# A nanobody against a DUF2969 domain-containing protein

The starting design is a 117-residue nanobody (VHH), modelled against a mostly helical surface of a DUF2969 domain-containing protein from Secundilactobacillus. Every structure and binding outcome here is computed, not measured.

Target sequence, possibly one domain of the protein: MSKKNRPIEVNIEEHEDAGVTITDVLVGQTKIGEVRPVEDRFDAKLEGESTMRFKTLDEAVESLLMKYNLHHG

Starting nanobody: QVQLQESGGGLVQAGGSLRLSCAASGSISSKPQMGWYRQAPGKQRELVAVILNDLTDYADSVKGRFTISRDNAKNTVYLQMDSLRPEDTAVYYCNALDIYNRGTSYWGQGTQVTVSS

Folding the sequences together gives this model.
Amino acid sequence: MSKKNRPIEVNIEEHEDAGVTITDVLVGQTKIGEVRPVEDRFDAKLEGESTMRFKTLDEAVESLLMKYNLHHG
Amino acid sequence: QVQLQESGGGLVQAGGSLRLSCAASGSISSKPQMGWYRQAPGKQRELVAVILNDLTDYADSVKGRFTISRDNAKNTVYLQMDSLRPEDTAVYYCNALDIYNRGTSYWGQGTQVTVSS
């Protein structure tokens, strides 16, 4: 059995931008994107890509991670 | 521990179809990202398709031809491959990743897909 381990350190951090709490998603020390609440939804933006919109913060963060893994392995 | 077993590979003519299966055994985290990777001789391994809960995505080279799906009752992930081309020839690996618990990944042994002209 061949096992190739690829540990991915995911960190979820928050910061304020003009009174709005922004969720930052990091893989290792690299911020890969952020989630911004907009009205009753969450806008997820991966660096260099279009914004995606989700109903929940969890879906938004999961989408960023999935997209990141698709392009960066 | 998690063990992944791929099946469904083989030899197929261009334009044909194959369906790969990846059966998982053992404890899988509450939110595993499952995926299919492939590696052709002399090339780097590349991600083909990924599924996380209801979200799916694909490498550009396979969009419209490949479909990833999951049967949670059977702990099995599938890759339906249609309109196969010789450049799809590779060893296909199943991967499971726990992205919320510091990231441990598990790999299957791989299954060969060969697409002849």

Numbering runs sequentially along each chain, without an antibody scheme. Target M66 lies at the centre of the site, surrounded by binder Q33 from CDR1 and V50, L52 and L55 from CDR2. Binder I99 in CDR3 rests against target L65, and framework L47 against target L70. Polar contacts border this hydrophobic patch. Binder K31 forms a salt bridge with target E62, as does binder D57 with target K67, while binder N53 and Q33 hydrogen-bond to target E62 and N69, respectively.

Each variant is compared with its parent, the best design so far.

## 1. D98→L

The D98→L variant is predicted to be a weaker binder than the parent. D98, in CDR3, has no lasting contact with the target, and the variant cannot be placed reliably, so contacts do not explain the loss. The aspartate may help shape the loop in a way a nonpolar leucine cannot. The starting design remains the parent.

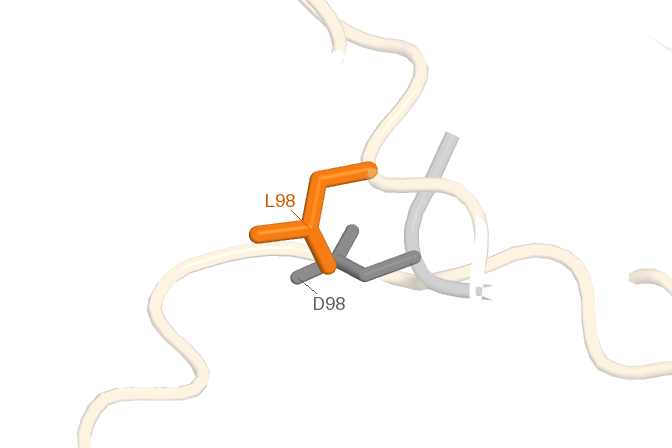
D98→L, with the old side chain gray and the new one orange; target residues, blue in close-ups, are too distant to appear here. Here and below, any dashes link polar atoms that lie close in one sampled model; a bond that most other predictions lack is treated as absent in the text.

## 2. K31→P, R102→K and S105→R

Checked in silico, K31→P with R102→K and S105→R looks like a large downgrade. In the parent, K31 pairs with target E62, while in CDR3, R102 grazes target P7, I8 and E9, and S105 grazes target N5 and R6. The variant has no dependable position on the target. Proline cannot form the salt bridge and restricts the CDR1 backbone, which makes it a plausible cause, but no swap is isolated. None is kept.

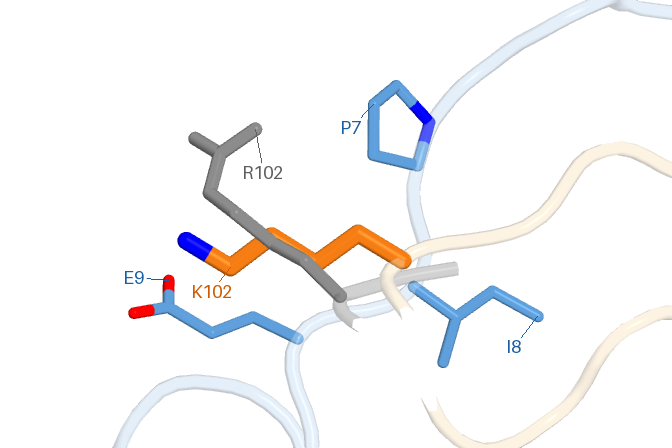
R102→K beside target P7, I8 and E9.

## 3. L55→M, L97→R and R102→Q

With L55→M, L97→R and R102→Q, binding is expected to increase relative to the parent. L55 lay against target S63 and M66, whereas the longer, unbranched methionine reaches E59 and E62 while keeping M66. In CDR3, L97 only brushed target N69. Arginine leans on that residue and hydrogen-bonds both to it and to the backbone of G73, the last target residue shown. Q102 turns a glancing approach into close contact with target I8, adding a hydrogen bond between their backbones and another to target N69.

Elsewhere, binder Y37 gains a hydrogen bond to the target G73 backbone, binder L47 meets target N69, and binder I99 meets target M66. Binder N53 loses its bond to target E62. Flexible side chains and hydrogen-bond donors seem to suit the rim of the patch, though the credit cannot be divided among the swaps. This variant becomes the parent.

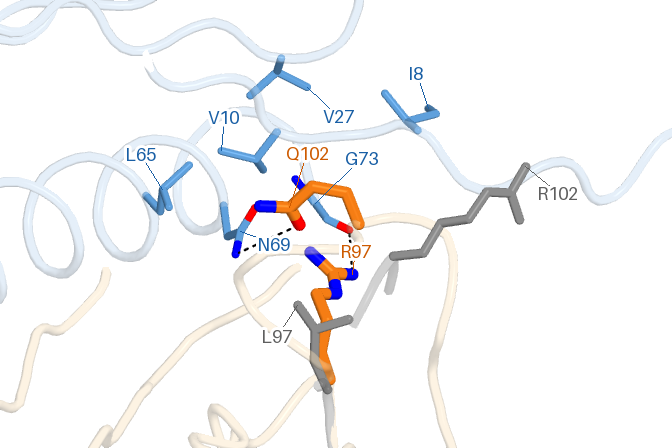
R102→Q and L97→R among target I8, V10, V27, L65, N69 and G73, with the old binder laid onto the new pose.

## 4. G103→S

The G103→S variant is predicted to bind more weakly than the parent. G103 in CDR3 skims target I8, and serine adds only light touches on target R6 and P7. Binder Q33 gains contact with target M66, but target N69 loses its contact with binder L47 and its hydrogen bond with binder R97. Glycine may allow a backbone shape that seats the loop better, and it stays.

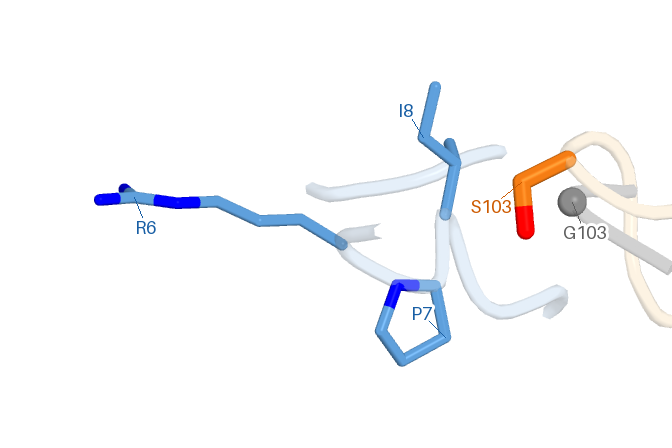
G103→S near target R6, P7 and I8.

## 5. P32→T

Checked in silico, P32→T looks like an upgrade. Neither residue at this CDR1 position contacts the target steadily. Elsewhere, binder Y100 gains a hydrogen bond to target E62, and binder R97 loses its bond to target N69. The benefit is presumably indirect, perhaps because removing the proline ring lets neighbouring K31 and Q33 settle more comfortably. T32 is carried forward.

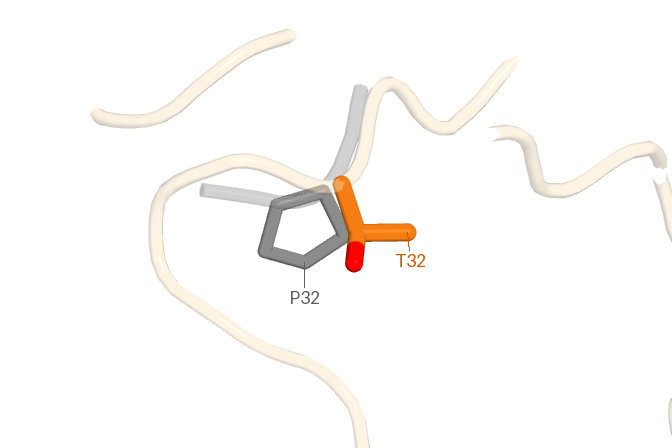
P32→T, with no target residue near enough to draw.

## 6. Y100→F

With Y100→F, binding is expected to stay about level with the parent. Both aromatic rings at this CDR3 position nestle against target V10, V61, E62 and L65. Phenylalanine lacks the hydroxyl and loses the hydrogen bond to E62, while its backbone bonds to that of target V10. This suggests that the ring matters more than the hydroxyl. The parent keeps tyrosine.

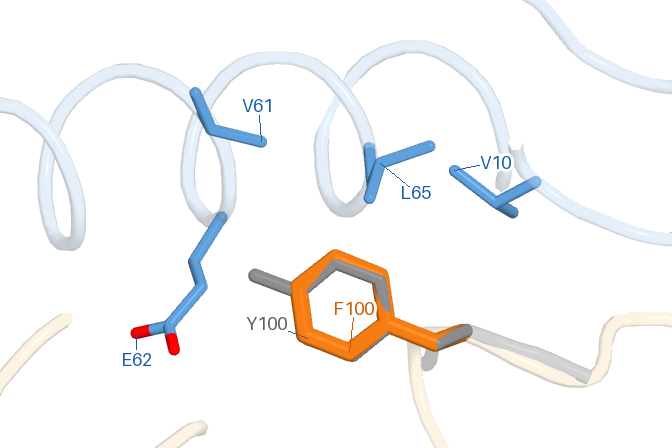
Y100→F among target V10, V61, E62 and L65.

## 7. M55→L, R97→L and Q102→Y

The variant carrying M55→L, R97→L and Q102→Y is predicted to be a far weaker binder than the parent. L55 returns to target S63 and M66, giving up E59 and E62. L97 cannot make arginine's hydrogen bond to the target G73 backbone and only grazes target N69. Y102 makes a backbone hydrogen bond with target I8 but lacks glutamine's snug contact there and its bond to N69. Binder Y100 also loses its bond to target E62. Any of these losses could contribute, and the parent stands.

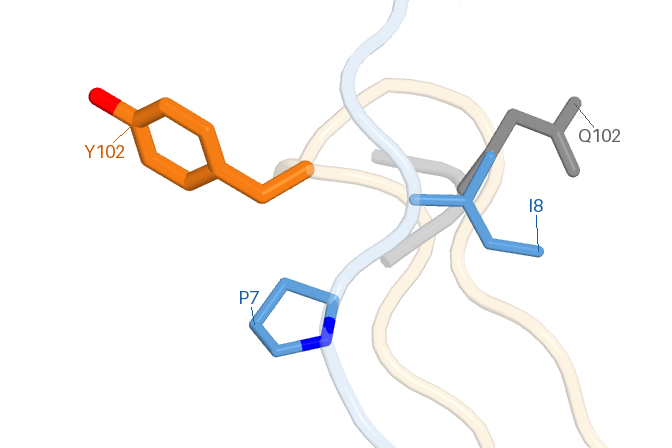
Q102→Y beside target P7 and I8, with the old binder laid onto the new pose.

## 8. T104→S

In silico, T104→S looks like a wash. Neither side chain at this CDR3 position holds a contact with the target, so threonine's extra methyl group appears dispensable. Binder R97 regains its hydrogen bond to target N69 with no evident benefit. T104 stays.

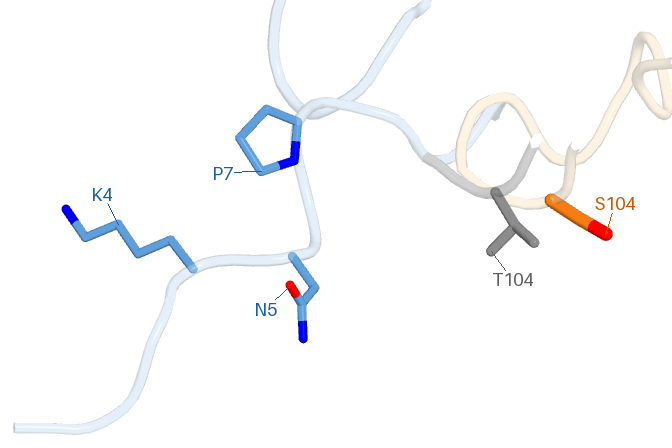
T104→S with target K4, N5 and P7.

## 9. M55→L

With M55→L alone, binding is expected to fall sharply relative to the parent. Methionine lies along target E59, E62 and M66, while leucine sits against target F54, S63 and M66. Other contacts go too: binder L47 leaves target N69, and binder R97 and Y100 lose their hydrogen bonds to target G73 and E62, respectively.

This variant isolates position 55. Both residues are hydrophobic and similar in size, so the likely difference is shape, with branched leucine unable to follow the helix surface as methionine does. M55 is retained.

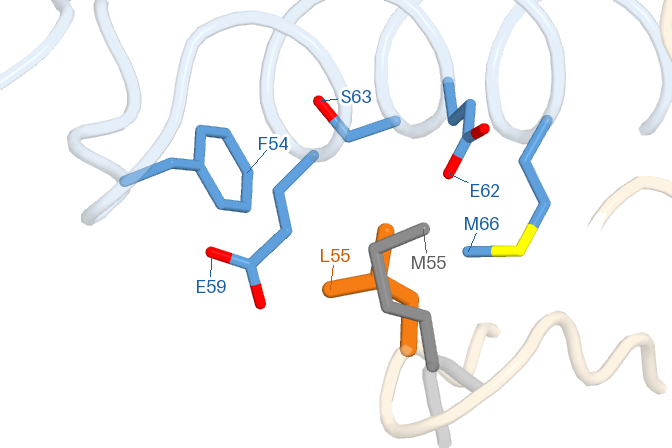
M55→L among target F54, E59, E62, S63 and M66.

## 10. I99→L

The I99→L variant is predicted to bind much as the parent does. Leucine keeps the contact with target L65 and trades target M66 for E62, so either branched hydrophobe seems to fit here. Binder Y100 loses its hydrogen bond to E62, again without apparent cost. The parent keeps I99.

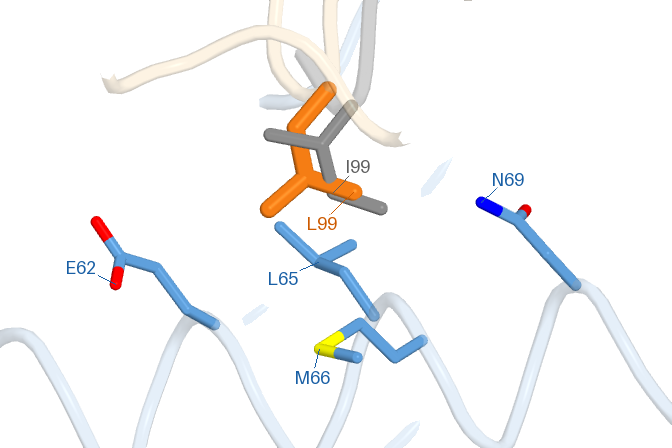
I99→L beside target E62, L65, M66 and N69.

## 11. K31→R, T56→V and I99→P

Checked in silico, K31→R with T56→V and I99→P looks like a major downgrade. In the parent, K31 pairs with target E62, T56 in CDR2 brushes target M66, and I99 covers target L65 and M66. The variant's placement is too uncertain to read contacts from. Arginine keeps the positive charge and valine is close to threonine in size, so proline distorting CDR3 is a reasonable but unproven explanation. All three swaps are dropped.

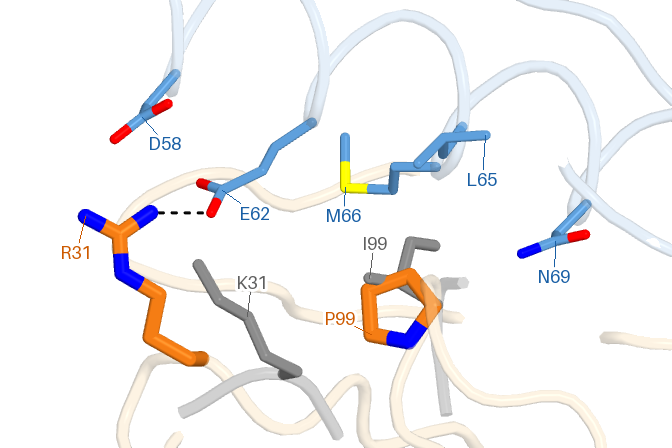
I99→P and K31→R with target D58, E62, L65, M66 and N69.

## 12. S105→P

With S105→P, binding is expected to decrease greatly relative to the parent. Neither residue engages the target steadily, yet contacts shift across the interface. Binder Q33 gains contact with target N69 as binder L47 loses it, binder M55 leaves target E59, and binder R97 loses its bond to target G73. Proline restricts the backbone and removes its amide hydrogen, which may change how CDR3 is presented. Serine stays.

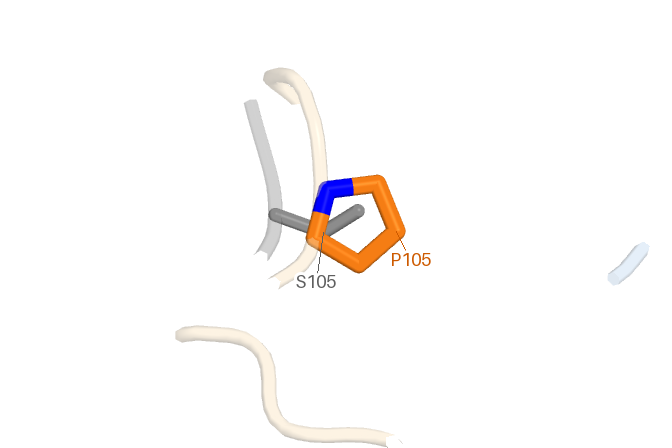
S105→P, with no target residue close enough to show.

## 13. L52→A

The L52→A variant is predicted to be a much weaker binder than the parent. L52 presses against target E62 and M66 in the middle of the site, and with alanine no trustworthy arrangement of the complex emerges. A methyl group is probably too small to cover that surface, leaving a gap beside M66. L52 is kept.

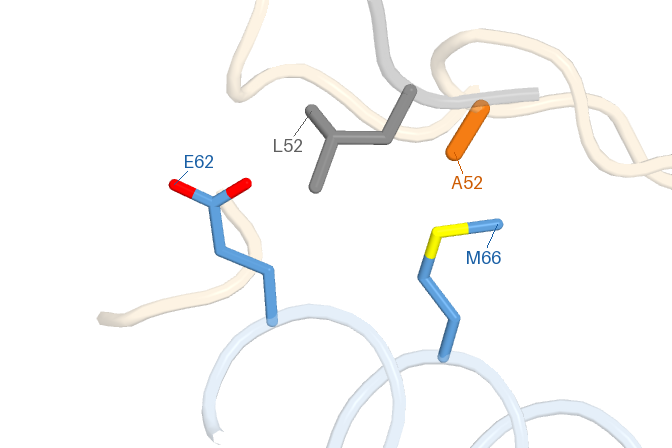
L52→A beside target E62 and M66.

## 14. Q33→K

In silico, Q33→K looks like a steep downgrade. Q33 hydrogen-bonds to target N69, while the lysine variant cannot be positioned with confidence. Glutamine's neutral amide can both donate and accept hydrogen bonds. Lysine only donates, and its charge may be costly to bury beside target M66. The parent is unchanged.

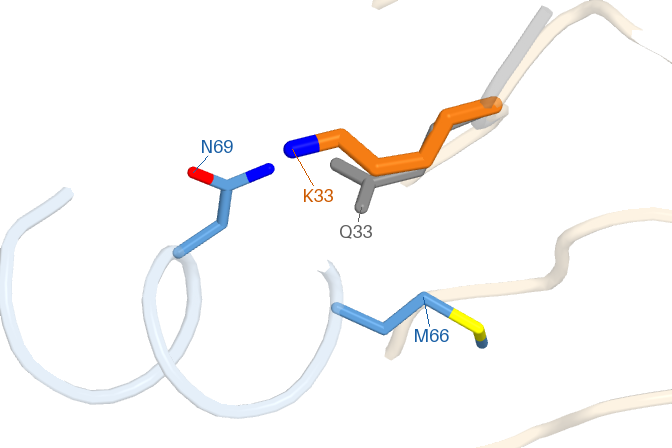
Q33→K near target M66 and N69, with the variant laid onto the earlier design's pose.

## 15. M34→L

With M34→L, binding is expected to increase relative to the parent. Neither residue at this CDR1 position has a persistent target contact. The only new feature is binder framework K63 approaching target K67, a meeting of like charges that does not explain a gain. This position usually points into a nanobody's core, so leucine may support the loops better from within. The variant becomes the parent.

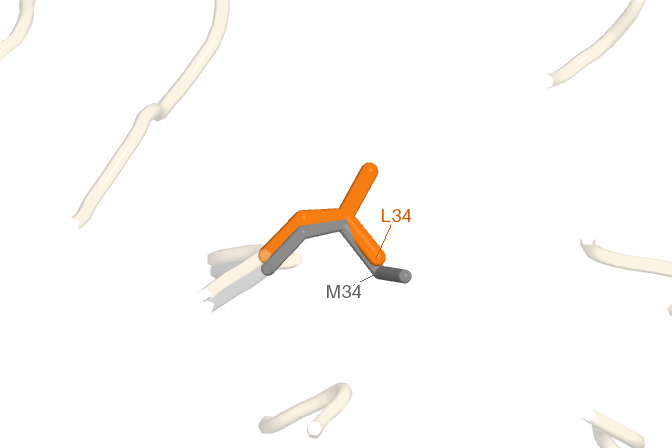
M34→L, with no target residue within drawing range.

## 16. L52→E, Y58→T and R97→A

The variant carrying L52→E, Y58→T and R97→A is predicted to bind far more weakly than the parent. E52 still contacts target E62 and M66 but brings a negative charge close to that of E62. Position 58 in CDR2 grazes target L70 with either residue, and A97 loses the hydrogen bond to target G73. Binder Y37 also leaves G73, and binder Q102 loses its backbone bond with target I8, although binder K31 gains a salt bridge to target D58. Charge repulsion and the loosened hold on G73 are both plausible causes. None of the swaps is kept.

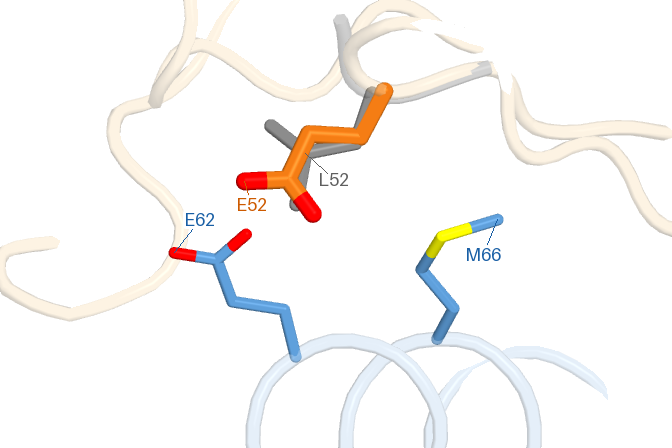
L52→E beside target E62 and M66.

## The final design and what the target wants

The best design overall is variant 15: QVQLQESGGGLVQAGGSLRLSCAASGSISSKTQLGWYRQAPGKQRELVAVILNDMTDYADSVKGRFTISRDNAKNTVYLQMDSLRPEDTAVYYCNARDIYNQGTSYWGQGTQVTVSS

It carries P32→T, M34→L, L55→M, L97→R and R102→Q. It is predicted to bind far better than the start, with moderate confidence in the modelled interface.

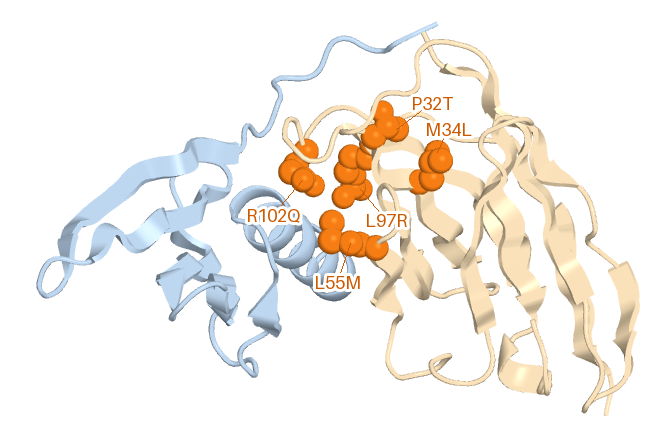
The final complex, with the target pale blue, the binder pale orange and side chains that differ from the start as orange spheres.

The predictions favor hydrophobic cover over target L65, M66 and L70, supplied by binder L47, V50, L52, M55, I99 and Y100. Single swaps most clearly support leucine's bulk at 52 and methionine's flexible reach at 55. Position 99 accepts isoleucine or leucine, and position 100 accepts tyrosine or phenylalanine.

Around that patch, they favor complementary polar groups: binder K31 opposite target E62, binder D57 opposite target K67, and neutral binder Q33 at target N69. Binder R97 and Q102 extend the interface to target G73 and I8, though neither was tested alone. Away from the target, threonine at 32 and leucine at 34 appear to help indirectly.

The predictions argue against alanine at 52, leucine at 55, lysine at 33 and proline at 105. Less certainly, they also argue against an acid at 52 and proline at 31 or 99. They favor keeping D98 and G103, which shows that loop residues with little or no target contact can still matter.